Q: The target is an archaeal Roadblock/LC7 domain-containing protein, with this sequence: MSILTSAKSAIKGLAEKILYVDDTSVARDQLRVLEDYYSKFYFDTNTDDLQELAGILKKKHFVDSICVSQNNGSMIVSTNGQDLNEAVIGTALFNYIQSEIPKSEAVMIKSKDWFMLYPYEHKIYIVKAPASLSVVELRAIAKDMECFFSKRKK

The starting design is a 64-residue minibinder: DNELIVIIIEKDGMAFILVFYVDENGENQVRVLEVPADDVDDVLELIDSAESPGELEEILDRLQ

Predicted complex (target, then binder):
């Protein structure tokens, strides 16, 4: 499966929920129009509230939860609000795998659902979803969140 | 109930896939695959297609 195909499926699913959009057979022009429309309409990530941003990204990427933790397990933000277990468990698991396979770029765990761990800018991004995200999509989440952190830290 | 857990660790364009399953004797087993990161989706489809531990082991044997 290509990264572009995965991104289009997520965009189409969100568009159908919000815009009542019928399934389309794709021509290149139709894809470009849909992508332009979707990016303009769907998600304004320009917010001063980290919790609100996490909630927007949760919906944008069609995931069940997003949690960001420091490397020591301290929670920075979670779309679940108060569940510290994700930060502690996700960090502990990632640090263990990192000790066995240094410089791992992503860790994804599939059982009934997906539990995905992505290190970025000295933080660990912990994403739970019913379907897997590519590393590119995980990085997109992390980059959007890091824009917020960069604006706050001069 | 399949007690199947798959852990995928991506590094340098490669993926290490750890498959944790219960065999026909009820014993916990682990298999490790090394595949290109681009092949992960196809490998997972094969693993998910297994209807028994025996089929899973046959698939994993082919993938090694």

How does it sit on the target?

A: All structures and binding changes here are computed, not measured. The binder's first strand pairs with a target strand, with V6, I8 and E10 making backbone hydrogen bonds to target K110, M108, A106 and E105. On one face, binder I7 meets target I109, I9 meets target I97, I101 and V107, and F16 reaches target I101 from the second strand. On the other, binder I8 and the helix residue L44 lie against target W114, while binder D48 forms a salt bridge with target K110.

Q: With that design as the reference, what do the binder substitutions I8->L and E45->D do?

A: Predicted affinity decreases. Leucine still touches target M108 and W114, and helix position 45 has no stable contact either way. The binder shifts, however, gaining some contacts while its I9 loses target I101 and V107. Leucine's different branching may seat the strand less well.

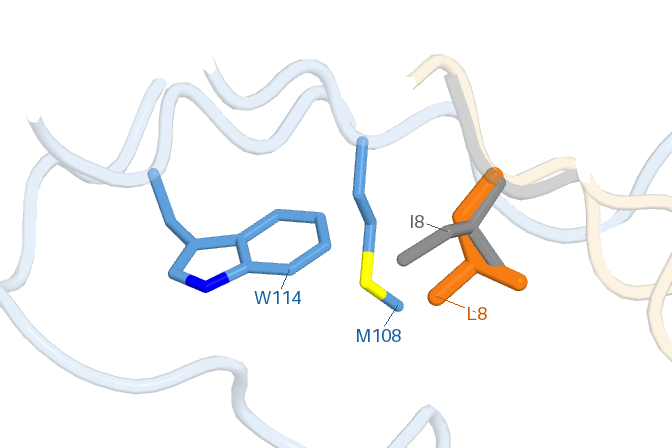
I8->L beside target M108 and W114, with the old side chain gray, the new one orange and target residues blue. Dashes in these pictures mark polar contacts in a single prediction; the description keeps to bonds found in a majority of the models.

Q: What if I8->L comes with D48->E instead?

A: This also ranks lower. Glutamate keeps the salt bridge to target K110, but binder I9 again loses target V107, and binder F16 leaves target I101. The shared leucine is a plausible cause, though neither round isolates it.

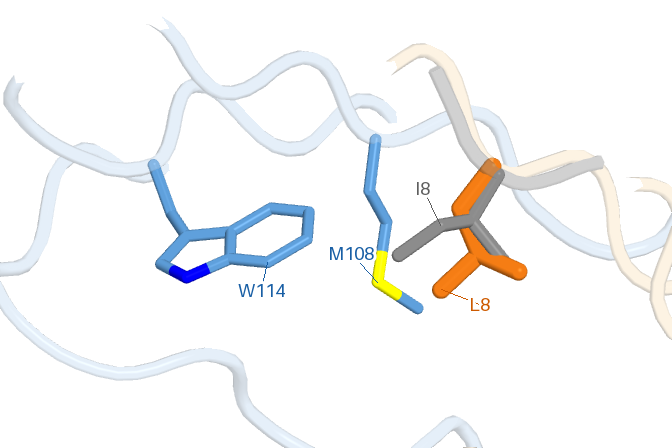
I8->L with target M108 and W114.

Q: How about L44->I and E45->W in the helix?

A: The pair is predicted to be harmless, but without a gain the reference stays. Isoleucine keeps target W114 and adds K110, while binder F16 loses target I101. The tryptophan, for all its size, finds no lasting partner.

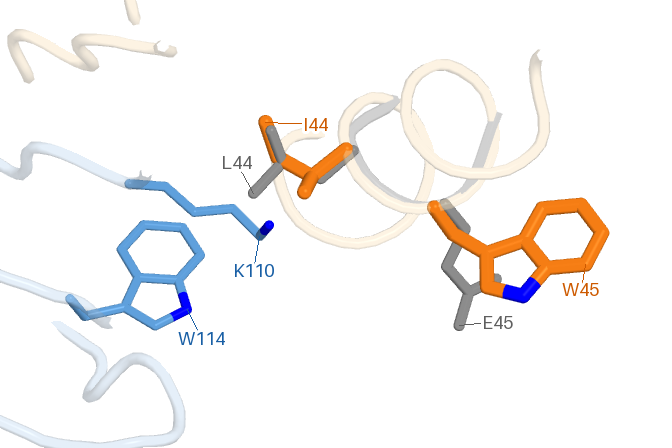
L44->I and E45->W with target K110 and W114.

Q: And I8->V with K11->Y, in the first strand?

A: Predicted affinity is much lower. The shorter valine reaches target W114 but no longer rests against M108. Tyrosine stays beside target K103, yet loses lysine's hydrogen bond to the backbone of target P102. Either loss could matter.

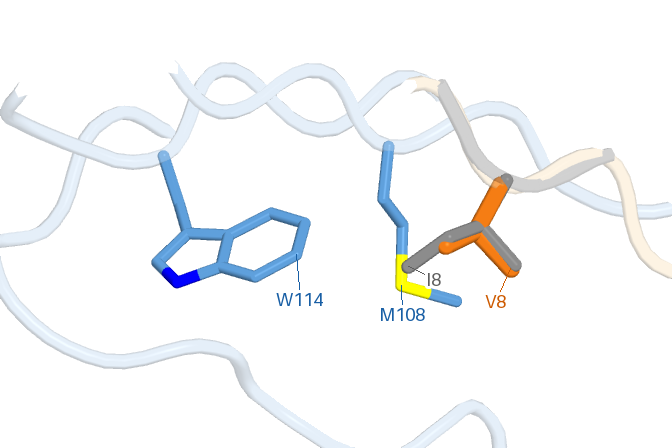
I8->V beside target M108 and W114.

Q: What happens with I7->V and K11->D?

A: The design ranks lower. Valine keeps target I109 and adds I11, but aspartate cannot donate the hydrogen bond to target P102. The pose shifts, binder D12 loses its bond to target E105, and binder E10 approaches that same acid. More negative charge probably suits this region poorly.

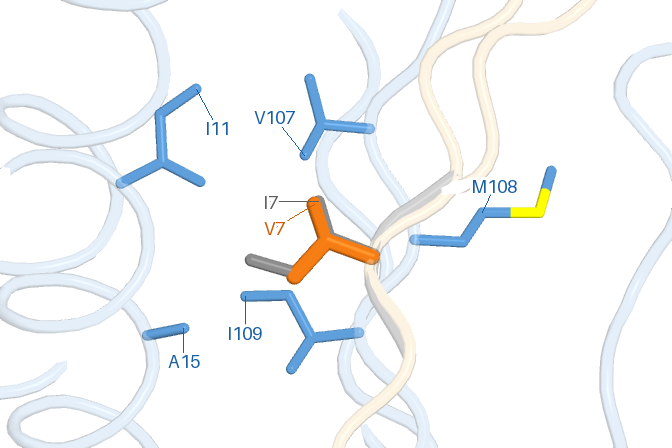
I7->V among target I11, A15, V107, M108 and I109.

Q: What about I7->G together with D12->G in the loop?

A: They are expected to hurt badly. No reliable placement of the binder emerges, so contacts cannot be compared. Glycine removes the side chain that meets target I109 and tends to destabilize strands, which may explain the result.

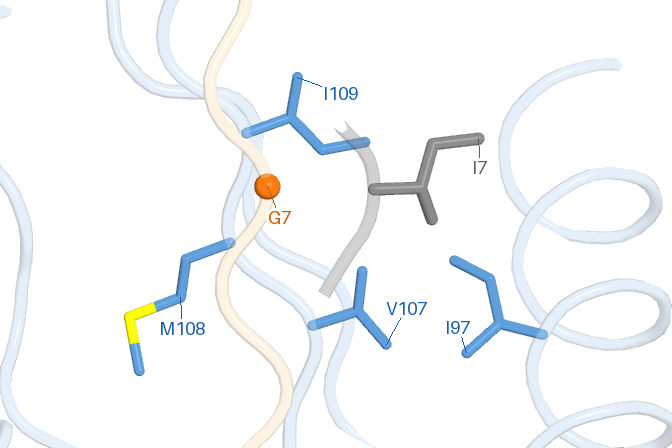
I7->G with target I97, V107, M108 and I109.

Q: How do I9->V and F16->Y fare?

A: Predicted affinity is about the same. Valine still fits against target I97, I101 and V107, and tyrosine meets I101 as phenylalanine does. This hydrophobic patch seems to tolerate modest changes in size.

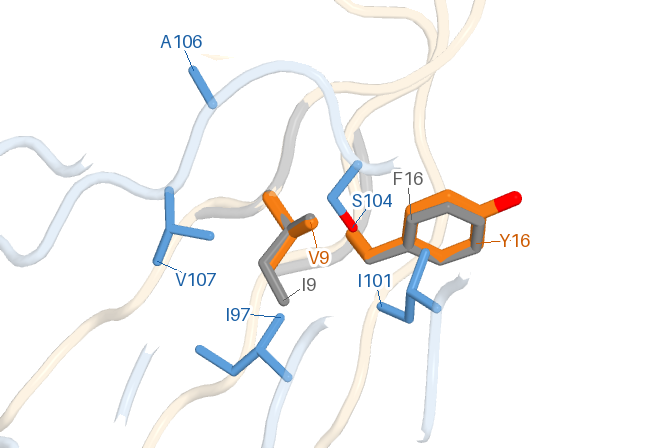
I9->V and F16->Y near target I97, I101 and V107.

Q: And I7->V with F16->Q?

A: The ranking hardly moves. Valine again adds target I11 to its contact with I109, while the polar glutamine only grazes target M1, I3 and I101. A gain and a loss may be cancelling.

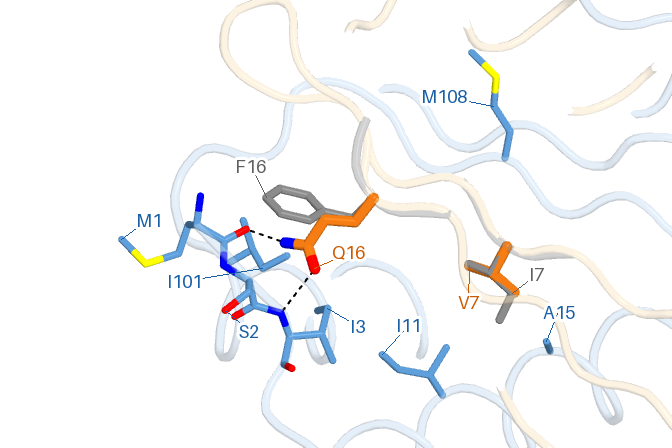
I7->V and F16->Q near target M1, I3, I11 and I101.

Q: What about I7->V with F16->I?

A: Predicted affinity increases, and both substitutions enter the reference. Valine touches target I11 and I109, and isoleucine takes over the ring's contact with target I101. Only position 16 differs from the previous round, so a branched hydrophobic side chain appears to suit that spot better than glutamine.

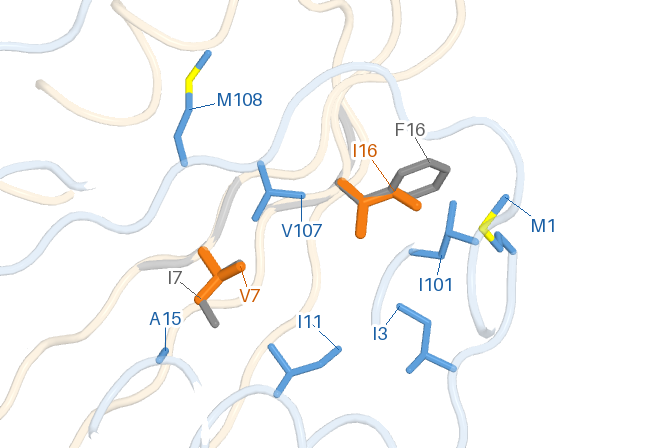
I7->V and F16->I near target I3, I11, I101 and V107.

Q: From there, what do I5->H and F20->Y do in the first two strands?

A: The design ranks far lower. Histidine keeps target L19 and hydrogen-bonds to S111, but gives up E16. Tyrosine retains target I11 and K12 but loses K8. The binder shifts, and its L18 meets target I11 in place of V7. Added polarity may disturb packing along this target helix.

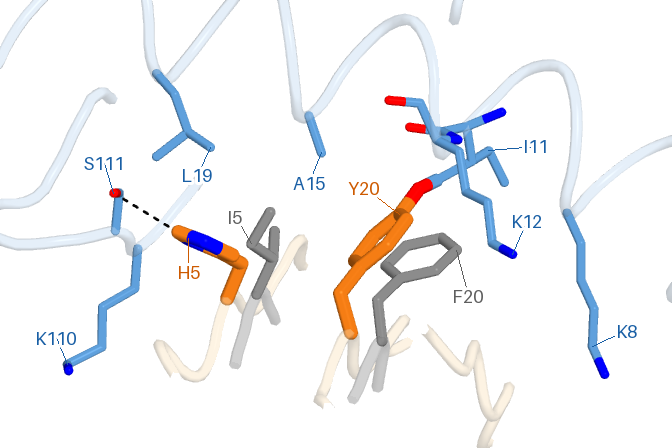
I5->H and F20->Y with target K8, I11, K12, L19 and S111.

Q: What comes of L44->Q and D48->N?

A: They are predicted to be harmful. Glutamine remains against target W114, though it is more polar than leucine, and neutral asparagine loses the salt bridge to target K110. Farther away, binder I5 loses target E16, and binder N28 its hydrogen bond to target K12.

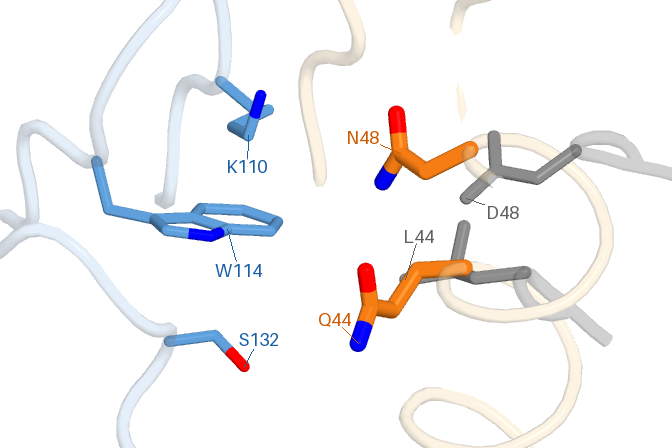
L44->Q and D48->N beside target K110, W114 and S132.

Q: And L4->Y, in a loop, combined with F20->Y?

A: Predicted affinity decreases sharply. Position 4 only brushes target K110 and S111 either way. Y20 has no stable hold on target K8, I11 or K12, and binder I5 and V7 also lose that helix. Both rounds containing F20->Y rank far lower, suggesting that its hydroxyl fits poorly, though it never appears alone.

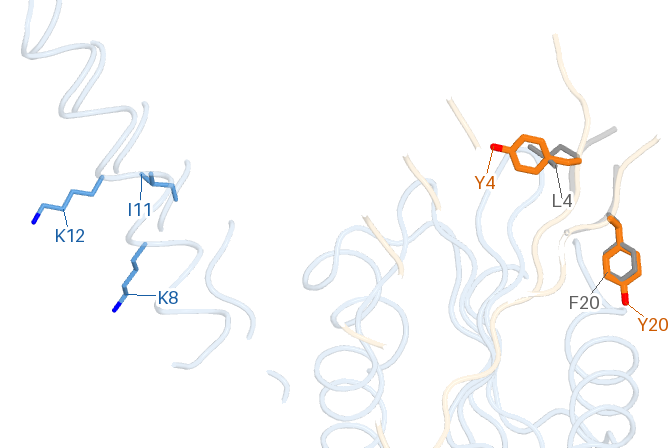
F20->Y and L4->Y with target K8, I11 and K12.

Q: What do V6->T and E10->F do in the first strand?

A: They are expected to help, and this design becomes the reference. Both positions keep their backbone hydrogen bonds, and phenylalanine now covers target A106, M108 and V135, although binder K11 loses target K103. Burying that nonpolar patch is the likely benefit, but threonine may contribute.

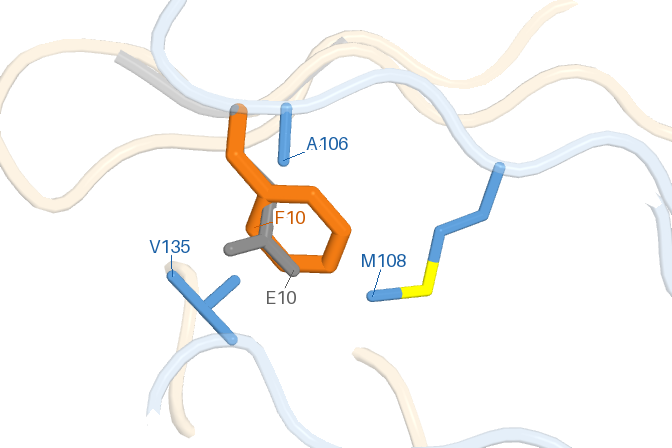
E10->F against target A106, M108 and V135.

Q: Suppose F10->E restores the glutamate, alongside K11->A?

A: Predicted affinity is far lower. Strand pairing survives, but the ring's packing against target A106, M108 and V135 disappears. Alanine touches target K103 and cannot replace lysine's hydrogen bond to P102. Binder I5 also loses target L19.

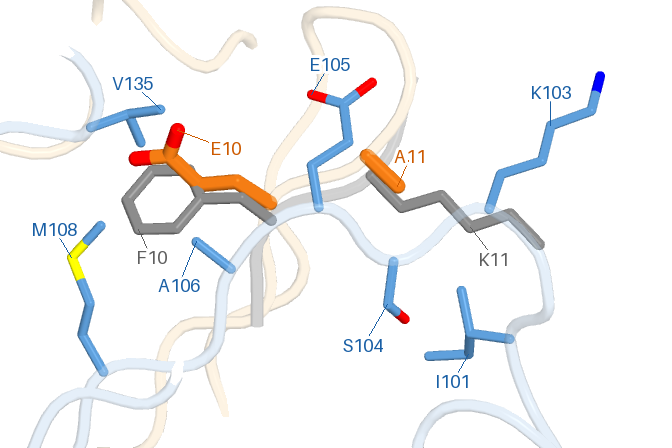
F10->E and K11->A with target K103, A106, M108 and V135.

Q: How about L18->M and Q29->V, in the second and third strands?

A: The design ranks about level, so neither is kept. Leucine only skims target I11, whereas methionine settles against I3, K8 and I11. Position 29 loses its faint touch on target K12. The contacts do not explain why the extra packing brings no gain.

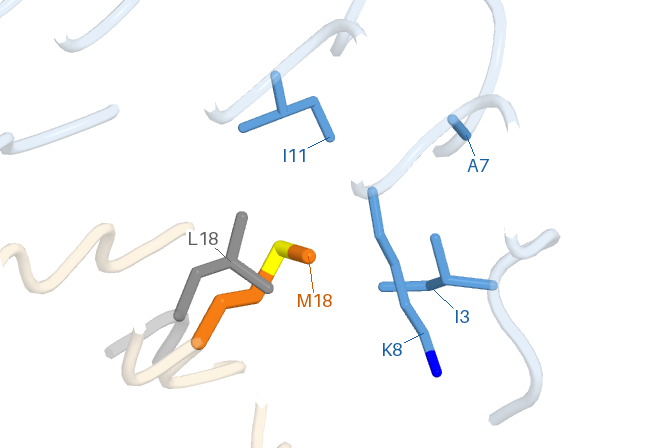
L18->M among target I3, A7, K8 and I11.

Q: And F10->H with V32->D?

A: Predicted affinity is essentially unchanged, and the reference stands. Histidine covers the same target A106, M108 and V135, suggesting that another flat ring can serve. In the third strand, aspartate trades valine's contact with target L4 for a salt bridge to target K8.

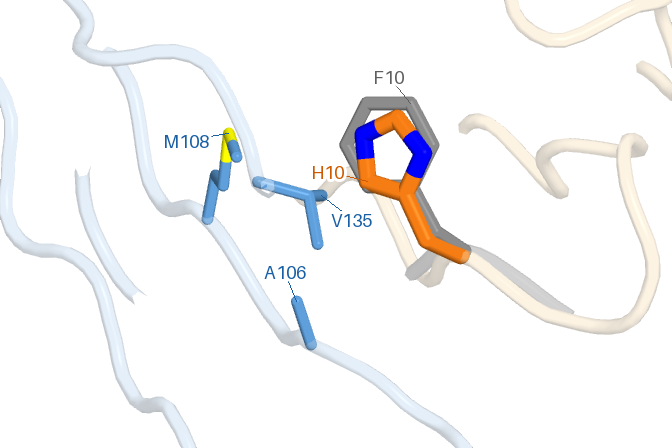
F10->H against target A106, M108 and V135.

Q: What follows from I8->M and D12->G?

A: They are predicted to be harmless, and are not carried forward. Flexible methionine keeps target M108 and W114 and adds I109. Glycine preserves the backbone hydrogen bond to target E105 while removing a nearby like charge. That tolerance points to I7->G as the likelier problem in the earlier glycine pair.

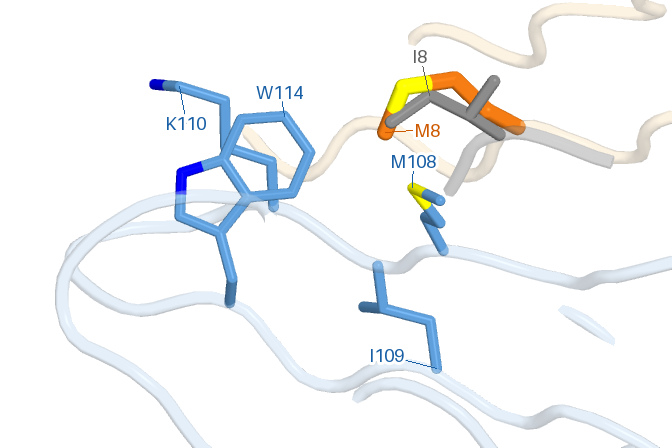
I8->M with target M108, I109, K110 and W114.

Q: What about E3->D and V32->I?

A: The ranking stays about the same, and the reference is unchanged. Loop position 3 has no persistent target contact with either acid. Isoleucine meets target K8 instead of L4, apparently an even exchange.

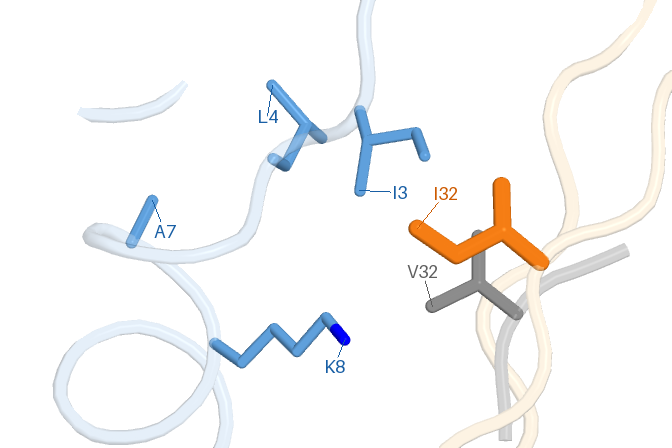
V32->I near target I3, L4, A7 and K8.

Q: And I8->N with K11->W?

A: Predicted affinity decreases greatly. Asparagine adds a hydrogen bond to the backbone of target M108 but loses W114. Tryptophan lies against target K103 without lysine's bond to P102. The new contacts seem a poor replacement for the old ones.

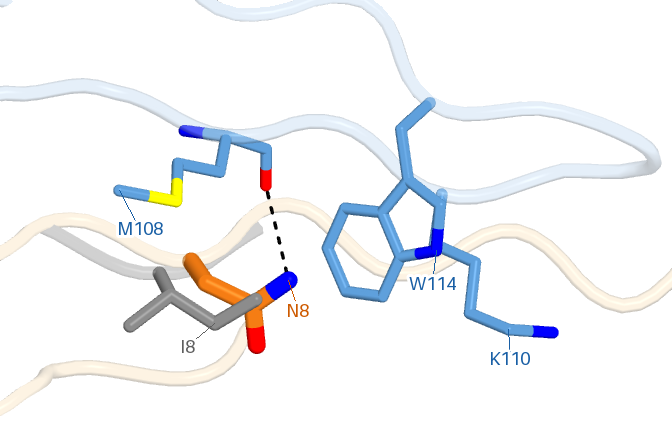
I8->N beside target M108, K110 and W114.

Q: Which design ranks highest overall?

A: The one carrying V6->T, I7->V, E10->F and F16->I. It ranks far higher than the start, and its interface is predicted with confidence. Its sequence is: DNELITVIIFKDGMAIILVFYVDENGENQVRVLEVPADDVDDVLELIDSAESPGELEEILDRLQ

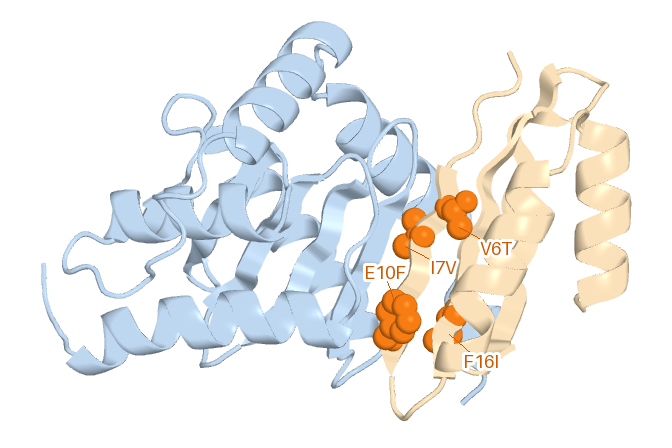
The final complex, with the target pale blue, the binder pale orange and side chains that differ from the start as orange spheres.

Q: What does this target want from a binder?

A: The predictions favor a strand that pairs with the target's edge from E105 to K110, with hydrophobic side chains on both faces. On one face, binder position 8 suits isoleucine or methionine, reaching both target M108 and W114, and position 10 suits a ring over target A106, M108 and V135. On the other, valine or isoleucine fits at binder 7 and 9, supported by isoleucine at 16, which meets target I3 in the final model.

Around that strand, they favor binder K11 bonding to target P102, binder I5 and F20 against the target helix, leucine or isoleucine at 44 beside target W114, and an acid at 48 facing target K110.

Designs rank lower when the binder has glycine at 7, leucine, valine or asparagine at 8, a replacement for K11, histidine at 5, tyrosine at 20, or amides at 44 and 48. These substitutions all come in pairs, so their individual effects remain inferences.